# Substitutions in a nanobody against an HxlR-like helix-turn-helix protein

The target is a bacterial HxlR-like helix-turn-helix protein, possibly a single domain of a longer chain. The site spans an exposed loop, the face of the neighbouring strands and the ends of nearby helices. All structures and binding effects here come from computation, and none is an experimental observation.

Target sequence: MVILYHLKDWSKRYGELRKEMPGITEMTLSLQLKQLEECGLIARQVYGEKPPVKVVYSLNNFGKSFTPVLDAILNWGNEIAVQKGKYVKSIT

Starting nanobody (VHH): EVQLVESGGGVVQPGGSLRLSCVASRIDVSYYNMAWYRQTPGNQRDWLATIGSPGKLKYADSVKGRFTVSRDNAKNTVYLQMNSLRPEDTALYYCRDLNLDYWGQGTLVTVSS

A model of the two together, with the target as the first chain:
């Protein structure tokens, strides 16, 4: 889920994803990217015939259809924060 | 090798409109963050607009409301629609793939009366 959030709006190179998730190990990130690709949620584009190749990750069409779910989760979190702020204000 | 070829530049009067095209080869533009830049003589290239996922657009303040970036995946083309053109919009306009760091050769836009 966290990887999908980081790819929601913008395609990213592997290194960009690592920088955005500093607590993740390279092994965990690589495994999760592979699993998401195998599940059909993300696309992995490789450019270059000789090393070092450039690898770009993006949501594919199915993964993009998941965006409203991600947005709903984020909106729900923001509504809780607003409700807690409103609720705390009313009891103080 | 990735090639980005801009076209649609020309001479237009102030208040006019132009649509620039950026045709890509050897990549599918739908997978990449694509951007437009412009450059005037003696200056650095200025970022104008970026298009990412569908509906995800970002614009420089100087062009917001006047310029619109879009993409036609079937034609593998990125567009920059430029409206309400001003003399200060005169520049060489570039397309760029932000993920792969490739640039086009540019198309010249001249806005003069």
């Amino acid at each position: 889920m966290v990887i999908l959030y980081h790819l929601k709006d913008w395609s990213k190179r592997y290194g960009e994803l690592r920088k955005e998730m500093p607590g993740i190990t390279e092994m965990t990130l690589s495994l999760q990217l592979k699993q998401l690709e195998e599940c059909g949620l993300i696309a992995r584009q490789v450019y270059g015939e000789k090393p070092p190749v450039k690898v770009v990750y993006s949501l594919n069409n199915f993964g993009k259809s998941f965006t409203p779910v991600l947005d709903a989760i984020l909106n729900w979190g923001n509504e809780i924060a607003v409700q807690k702020g409103k609720y705390v204000k009313s009891i103080t | 090798e990735v090639q980005l070829v801009e076209s649609g530049g020309g001479v237009v009067q102030p208040g006019g409109s132009l649509r620039l095209s950026c045709v890509a080869s050897r990549i599918d533009v739908s997978y990449y963050n694509m951007a437009w830049y412009r450059q005037t003589p003696g200056n650095q290239r200025d970022w104008l607009a970026t298009i990412g996922s569908p509906g995800k657009l970002k614009y420089a303040d100087s062009v917001k409301g006047r310029f619109t970036v879009s993409r036609d995946n079937a034609k593998n083309t990125v567009y920059l629609q430029m409206n309400s053109l001003r003399p200060e919009d005169t520049a060489l306009y570039y397309c760029r793939d932000l993920n792969l760091d490739y640039w086009g050769q540019g198309t010249l836009v001249t806005v003069s009366s």

Numbering runs sequentially along each chain rather than following an antibody scheme.

At the start, the binder's CDR2 lies against target Lys8, Asp9 and Trp10. CDR1 reaches from target Ser11 to the strand residues Ala43, Gln45 and Val56, while CDR3 meets target Ser11, Arg13, Tyr47, Lys54 and Val56. Every substitution is in the binder. Each mutant is built on the running best, initially this starting design, and is carried forward only if it does better.

## p.Lys56Ile and p.Leu57Ile

Together, p.Lys56Ile and p.Leu57Ile in CDR2 are predicted to weaken binding. Binder Lys56 forms a salt bridge with target Asp9 and rests against Trp10, whereas binder Leu57 only grazes that tryptophan. The mutant has no reliable pose. Losing the salt bridge plausibly outweighs any relief of repulsion from target Lys8, although the two substitutions cannot be separated.

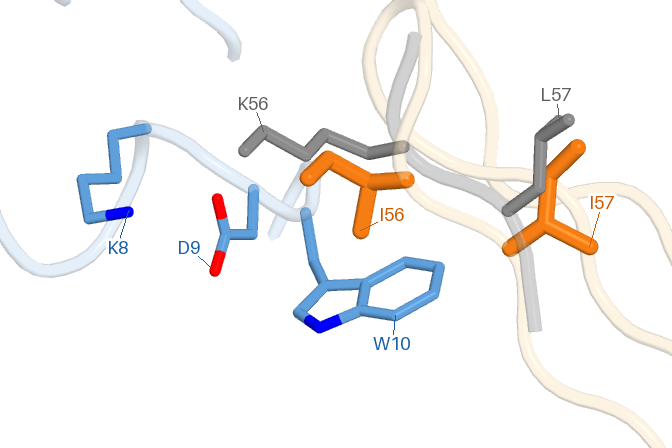
Binder p.Lys56Ile and p.Leu57Ile beside target Lys8, Asp9 and Trp10, with old side chains gray, new ones orange and target residues blue. In every panel, a dashed line is a polar contact in that particular model; the text goes by what most predictions agree on, which may be fewer bonds.

## p.Ser53Lys

With p.Ser53Lys in CDR2, predicted binding is greatly reduced. Binder Ser53 tucks against target Asp9 and hydrogen-bonds to the backbone of Lys8 and Asp9. The model cannot place the mutant with confidence, but a long, charged side chain probably has no room where a small hydroxyl approaches the main chain so closely.

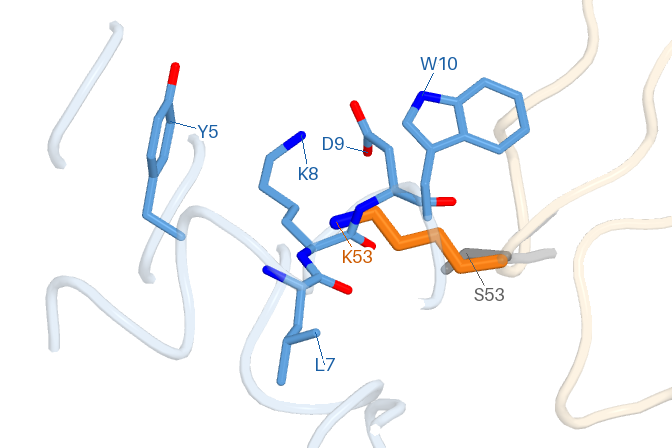
Binder p.Ser53Lys laid onto the earlier pose, near target Lys8, Asp9 and Trp10.

## p.Ser30Gln and p.Tyr31Asn

The CDR1 mutant carrying p.Ser30Gln and p.Tyr31Asn is less likely to bind, by the model. Binder Gln30, like the serine, hardly reaches the target. Binder Asn31 keeps the backbone hydrogen bond to target Ser11 and the contact with Gln45, but loses the tyrosine's packing against Ala43. A small amide may cover that nonpolar patch poorly.

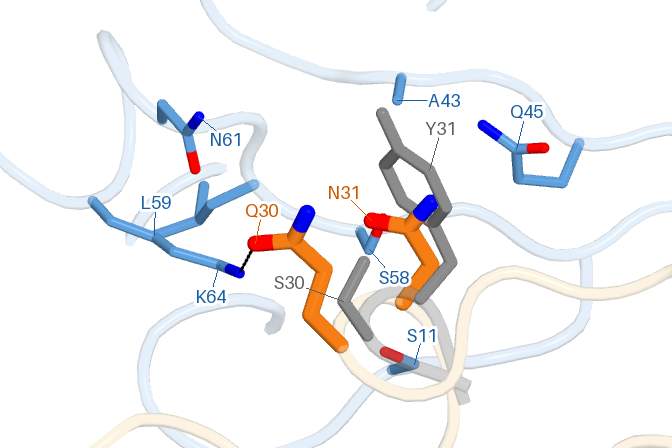
Binder p.Ser30Gln and p.Tyr31Asn with target Ser11, Ala43, Gln45, Asn61 and Lys64.

## p.Tyr102Trp

At the end of CDR3, p.Tyr102Trp is predicted to be harmless, with no clear gain. Binder Tyr102 leans on target Tyr47, while the tryptophan finds no lasting contact. That this costs so little suggests the contact is peripheral. The running best keeps its tyrosine.

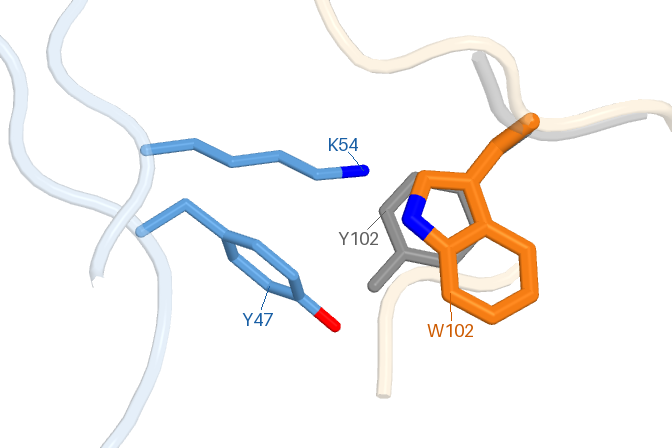
Binder p.Tyr102Trp with target Tyr47 and Lys54.

## p.Pro54Ser

With p.Pro54Ser in CDR2, predicted binding is improved, and this mutant becomes the running best. Binder Pro54 lies against target Lys64 but cannot donate a hydrogen bond. Serine can, and it bonds to the backbone of target Lys8 and Asp9. Binder Ser53 gives up those same partners and bonds to target Ser11 and Lys64 instead. The gain may therefore come from a rearranged loop in which both serines are put to use.

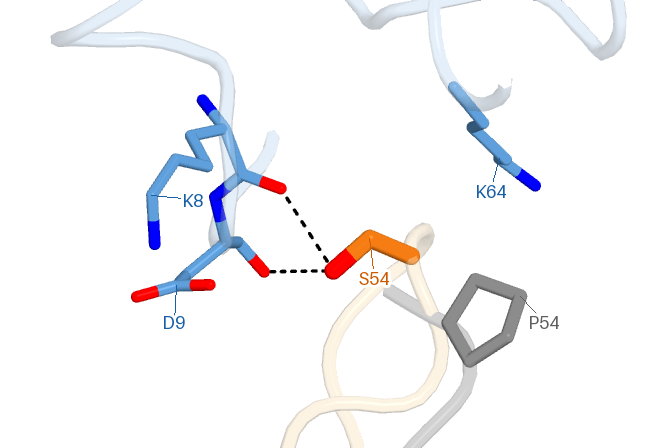
Binder p.Pro54Ser beside target Lys8, Asp9 and Lys64.

## p.Ser54Ile and p.Leu100Tyr

Combining p.Ser54Ile in CDR2 with p.Leu100Tyr in CDR3 is predicted to be very harmful. Isoleucine removes the hydroxyl that binder Ser54 offers to the target backbone. Tyrosine puts a large ring where binder Leu100 fits against target Tyr47 and Lys54. Either could upset the fit, and no dependable pose emerges to tell us how.

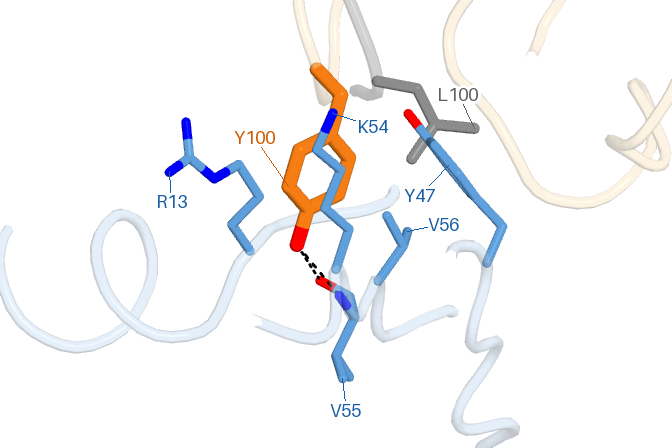
Binder p.Leu100Tyr among target Arg13, Tyr47, Lys54 and Val56.

## p.Ser30Asn and p.Leu100Ile

The pair p.Ser30Asn in CDR1 and p.Leu100Ile in CDR3 is predicted to strengthen binding, and both are carried forward. Binder Ser30 has no stable partner, but Asn30 hydrogen-bonds to target Asn61 and Lys64. Binder Ile100 preserves the leucine's packing against target Tyr47 and Lys54, and its backbone bond to the latter.

Elsewhere, binder Tyr31 gains contact with target Asn60, while the binder's N-terminus loses its backbone bonds to target Tyr47. The new amide contacts are an attractive explanation, though neither substitution is tested alone.

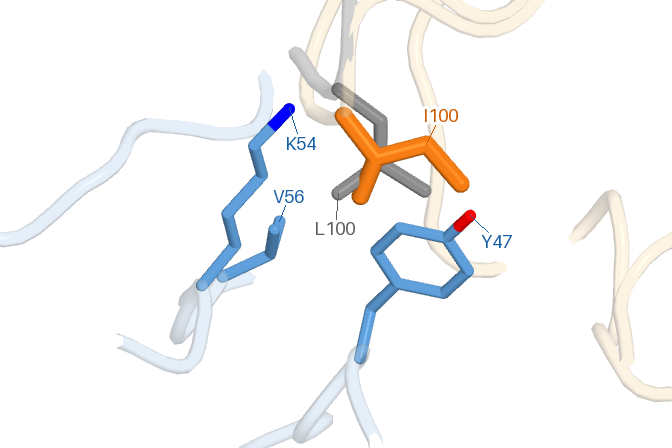
Binder p.Leu100Ile with target Tyr47, Lys54 and Val56.

## p.Tyr32Leu and p.Ser54Ala

When p.Tyr32Leu in CDR1 accompanies p.Ser54Ala in CDR2, predicted binding is reduced. Binder Leu32 stays against target Val56 but exchanges Gln45 for Tyr47. Binder Ala54 still touches target Asp9, yet loses the serine's hydrogen bond to the Lys8 backbone. The missing hydroxyl may matter, as may the loss of the bond between binder Ser53 and the side chain of target Ser11.

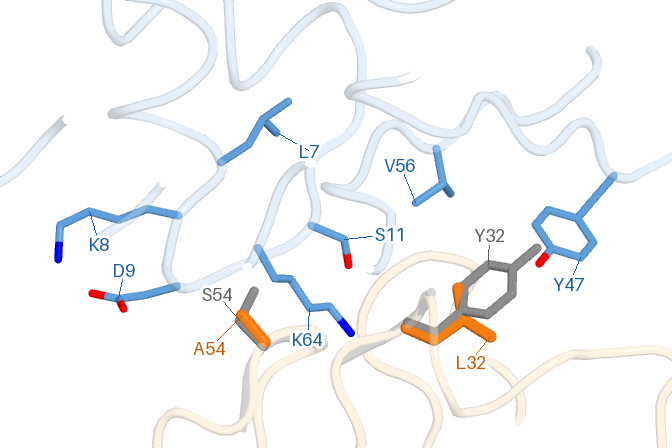
Binder p.Tyr32Leu and p.Ser54Ala with target Lys8, Asp9, Ser11, Tyr47 and Val56.

## p.Gly52Glu and p.Asn99Ser

The mutant with p.Gly52Glu in CDR2 and p.Asn99Ser in CDR3 is far less likely to bind, by the model, and cannot be placed reliably. Binder Gly52 skims target Asp9 and Trp10, so glutamate would bring bulk and negative charge close to an acid. Serine may also be too short to reproduce binder Asn99's bond to the backbone of target Ser11.

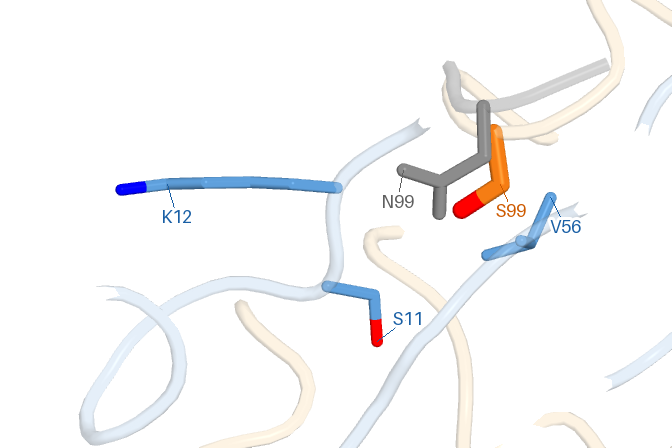
Binder p.Asn99Ser laid onto the earlier pose, with target Ser11, Lys12 and Val56.

## p.Gly52Asn and p.Ser53Val

The adjacent CDR2 substitutions p.Gly52Asn and p.Ser53Val are predicted to weaken binding severely. In the running best, binder Ser53 hydrogen-bonds to both the backbone and side chain of target Ser11. Valine has no hydroxyl for that job, and replacing binder Gly52 may crowd or strain the loop. Both ideas are tentative, since the mutant's pose is uncertain.

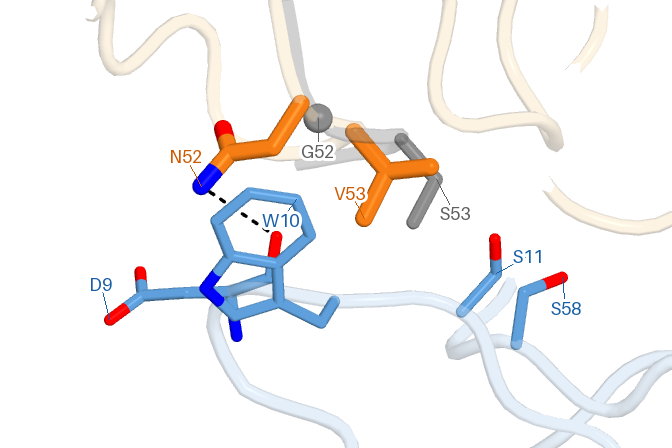
Binder p.Gly52Asn and p.Ser53Val near target Asp9, Trp10, Ser11 and Ser58.

## p.Tyr31Leu and p.Tyr32Asn

In CDR1, p.Tyr31Leu and p.Tyr32Asn are together predicted to be helpful, and both join the running best. Binder Leu31 lets go of target Asn60 but still covers Ala43, Gln45 and Ser58, and its backbone gains a bond to that serine. Binder Asn32 trades the ring's packing against target Gln45 and Val56 for hydrogen bonds to Gln45 and Tyr47.

The pair seems to suit a strand face that mixes nonpolar and polar groups. Further away, the backbone of binder Asn99 regains its bond to target Arg13, and binder Ser54 switches from the backbone of target Lys8 to that of Asp9.

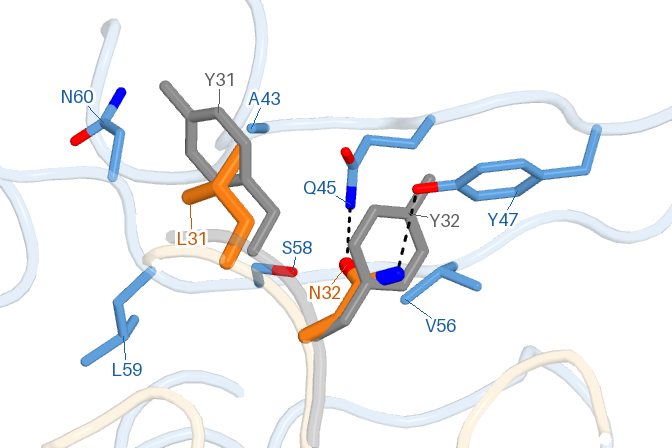
Binder p.Tyr31Leu and p.Tyr32Asn with target Ala43, Gln45, Tyr47, Val56 and Ser58.

## p.Gly52Leu and p.Ile100Phe

With p.Gly52Leu in CDR2 and p.Ile100Phe in CDR3, predicted binding is sharply reduced. Both larger residues add contacts: binder Leu52 meets target Trp10, and binder Phe100 extends to target Arg13, Val55 and Val56. However, the pose shifts, and binder Leu31 comes away from target Gln45 and Ser58. The extra bulk appears to gain local packing at the expense of CDR1.

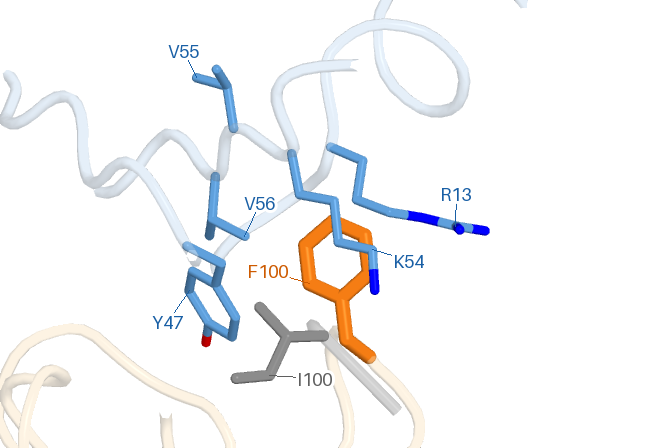
Binder p.Ile100Phe among target Arg13, Tyr47, Lys54, Val55 and Val56.

## p.Asn32Asp

On its own, p.Asn32Asp in CDR1 is predicted to be harmful. Binder Asp32 keeps the hydrogen bond to target Tyr47 but loses the one to Gln45. Binder Leu31 also loses its backbone bond to target Ser58. Since the two side chains have nearly the same shape, the likely cause is the loss of the amide donor or the cost of bringing a charge into the interface.

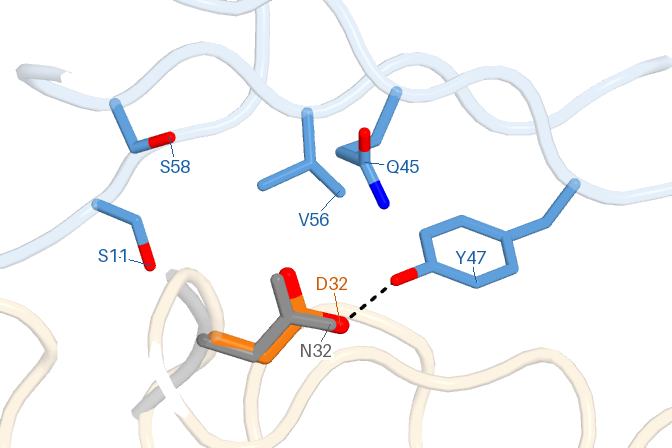
Binder p.Asn32Asp beside target Gln45, Tyr47 and Ser58.

## p.Ser54Thr and p.Ile100Leu

Pairing p.Ser54Thr in CDR2 with p.Ile100Leu in CDR3 makes the nanobody much less likely to bind, by the model. Binder Leu100 has the same partners as the isoleucine. Binder Thr54 bonds to the backbone of target Lys8 and Asp9, and its packing moves from Asp9 to Lys8, Leu59 and Lys64. Its branched side chain might strain the loop, but the contacts do not explain so large a loss.

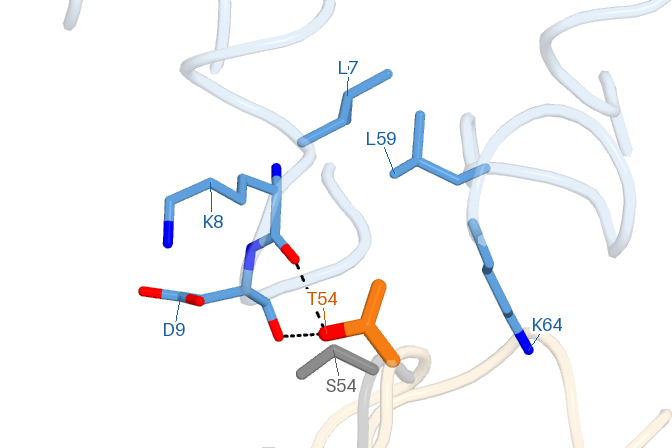
Binder p.Ser54Thr with target Lys8, Asp9, Leu59 and Lys64.

## p.Asp28Met and p.Asp101Phe

Together, p.Asp28Met in CDR1 and p.Asp101Phe in CDR3 are predicted to weaken binding greatly, leaving no trustworthy pose. Binder Asp28 only brushes target Gln45 and Tyr47, and binder Asp101 scarcely meets target Lys54, so direct contacts offer little explanation. The aspartates may support the loop shapes or complement the site's basic residues from a distance.

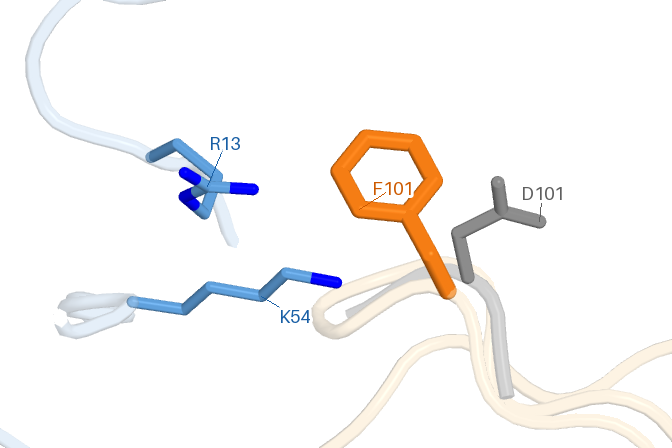
Binder p.Asp101Phe laid onto the earlier pose, near target Arg13 and Lys54.

## p.Ser53Asn and p.Ile100Leu

For p.Ser53Asn in CDR2 with p.Ile100Leu in CDR3, predicted binding is reduced. Binder Asn53 retains its backbone bond to target Lys64, but bonds to the Leu59 backbone in place of Ser11. Contacts at binder position 100 are again unchanged. The longer amide may overshoot target Ser11, though a cost from the leucine cannot be excluded.

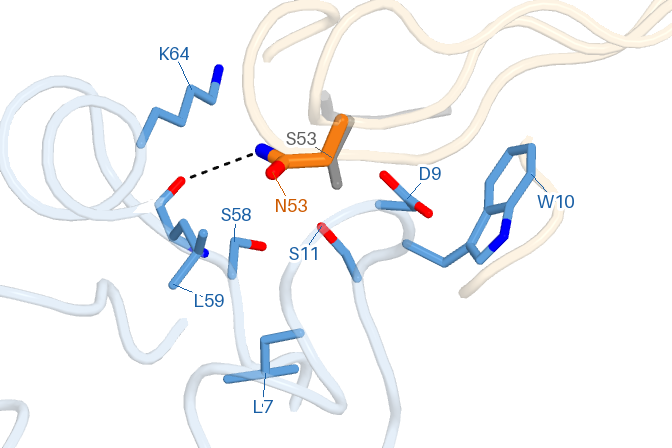
Binder p.Ser53Asn with target Ser11, Leu59 and Lys64.

## p.Leu31Tyr and p.Ser54Asn

The combination of p.Leu31Tyr in CDR1 and p.Ser54Asn in CDR2 is predicted to be harmful. Binder Tyr31 reaches target Asn60 again but lacks the backbone bond to Ser58, and binder Asn32 loses its bond to target Gln45. Binder Asn54 leaves target Asp9 for Lys8, Lys64 and Thr67. These new contacts apparently do not repay the lost ones.

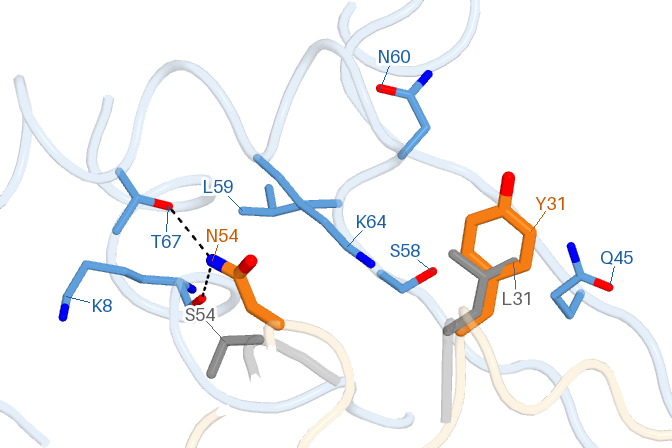
Binder p.Leu31Tyr and p.Ser54Asn with target Lys8, Gln45, Ser58, Asn60, Lys64 and Thr67.

## p.Arg26Gly and p.Asn99Ser

A mutant bearing p.Arg26Gly in CDR1 and p.Asn99Ser in CDR3 is less likely to bind, by the model. Binder position 26 makes only glancing contact with target Tyr47 either way. Binder Ser99 bonds to the side chain of target Ser11 instead of its backbone, and loses the bond to Arg13. A looser hold on this target loop is one plausible cause, and added flexibility from the glycine is another.

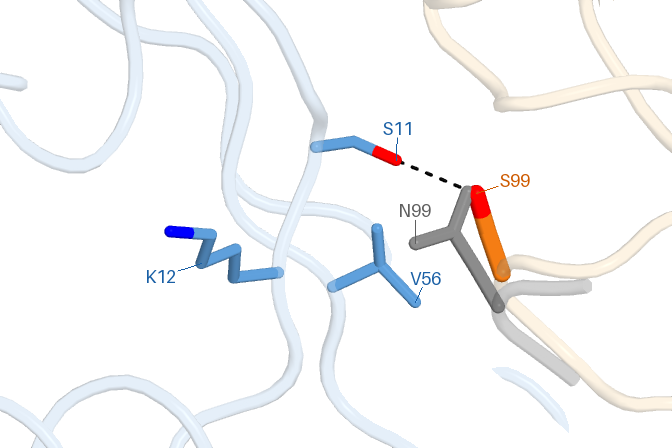
Binder p.Asn99Ser beside target Ser11, Lys12 and Val56.

## The resulting design and what the target wants

The overall best carries p.Ser30Asn, p.Tyr31Leu, p.Tyr32Asn, p.Pro54Ser and p.Leu100Ile. Its predicted binding is greatly improved over the start, and its interface is modelled with confidence.

Final sequence: EVQLVESGGGVVQPGGSLRLSCVASRIDVNLNNMAWYRQTPGNQRDWLATIGSSGKLKYADSVKGRFTVSRDNAKNTVYLQMNSLRPEDTALYYCRDLNIDYWGQGTLVTVSS

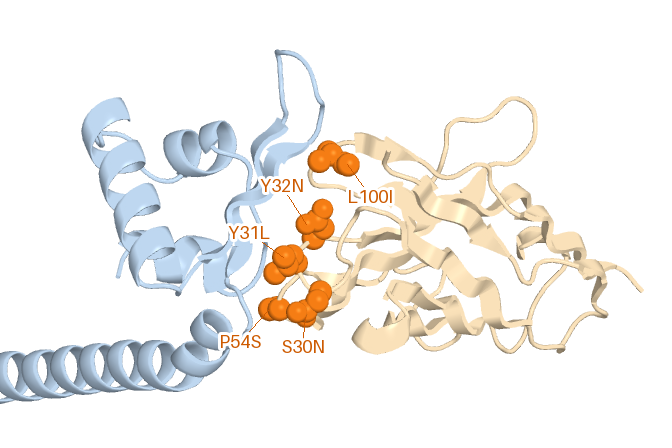
The whole final complex, with the target pale blue, the binder pale orange and side chains that differ from the start as orange spheres.

The predictions favor small polar side chains against the target stretch from Lys8 to Ser11. Binder Ser53 and Ser54 supply the hydroxyls, and Ser54 is the only gain shown by a lone substitution. Binder Asn33 and Asn99 hold the backbone of target Ser11. Binder Lys56 pairs with target Asp9 and, with binder Asn33, Thr50 and Lys58, packs around target Trp10.

Across the strands and adjoining helix, they favor neutral amides alongside medium-sized aliphatic residues. Binder Asn30 serves target Asn61 and Lys64, binder Leu31 covers target Ala43, Gln45 and Ser58, and binder Asn32 bridges target Gln45 and Tyr47. Binder Ile100 fits against target Tyr47 and Lys54.

The clearest things to avoid in the binder are lysine at 53 and aspartate at 32. Paired substitutions also argue, less directly, against replacing Gly52 or either of these serines, putting an aromatic ring at 100, shortening Asn99, or making Asp28, Lys56 and Asp101 hydrophobic. Overall, the predictions favor compact side chains with well-placed hydrogen bonds over added bulk.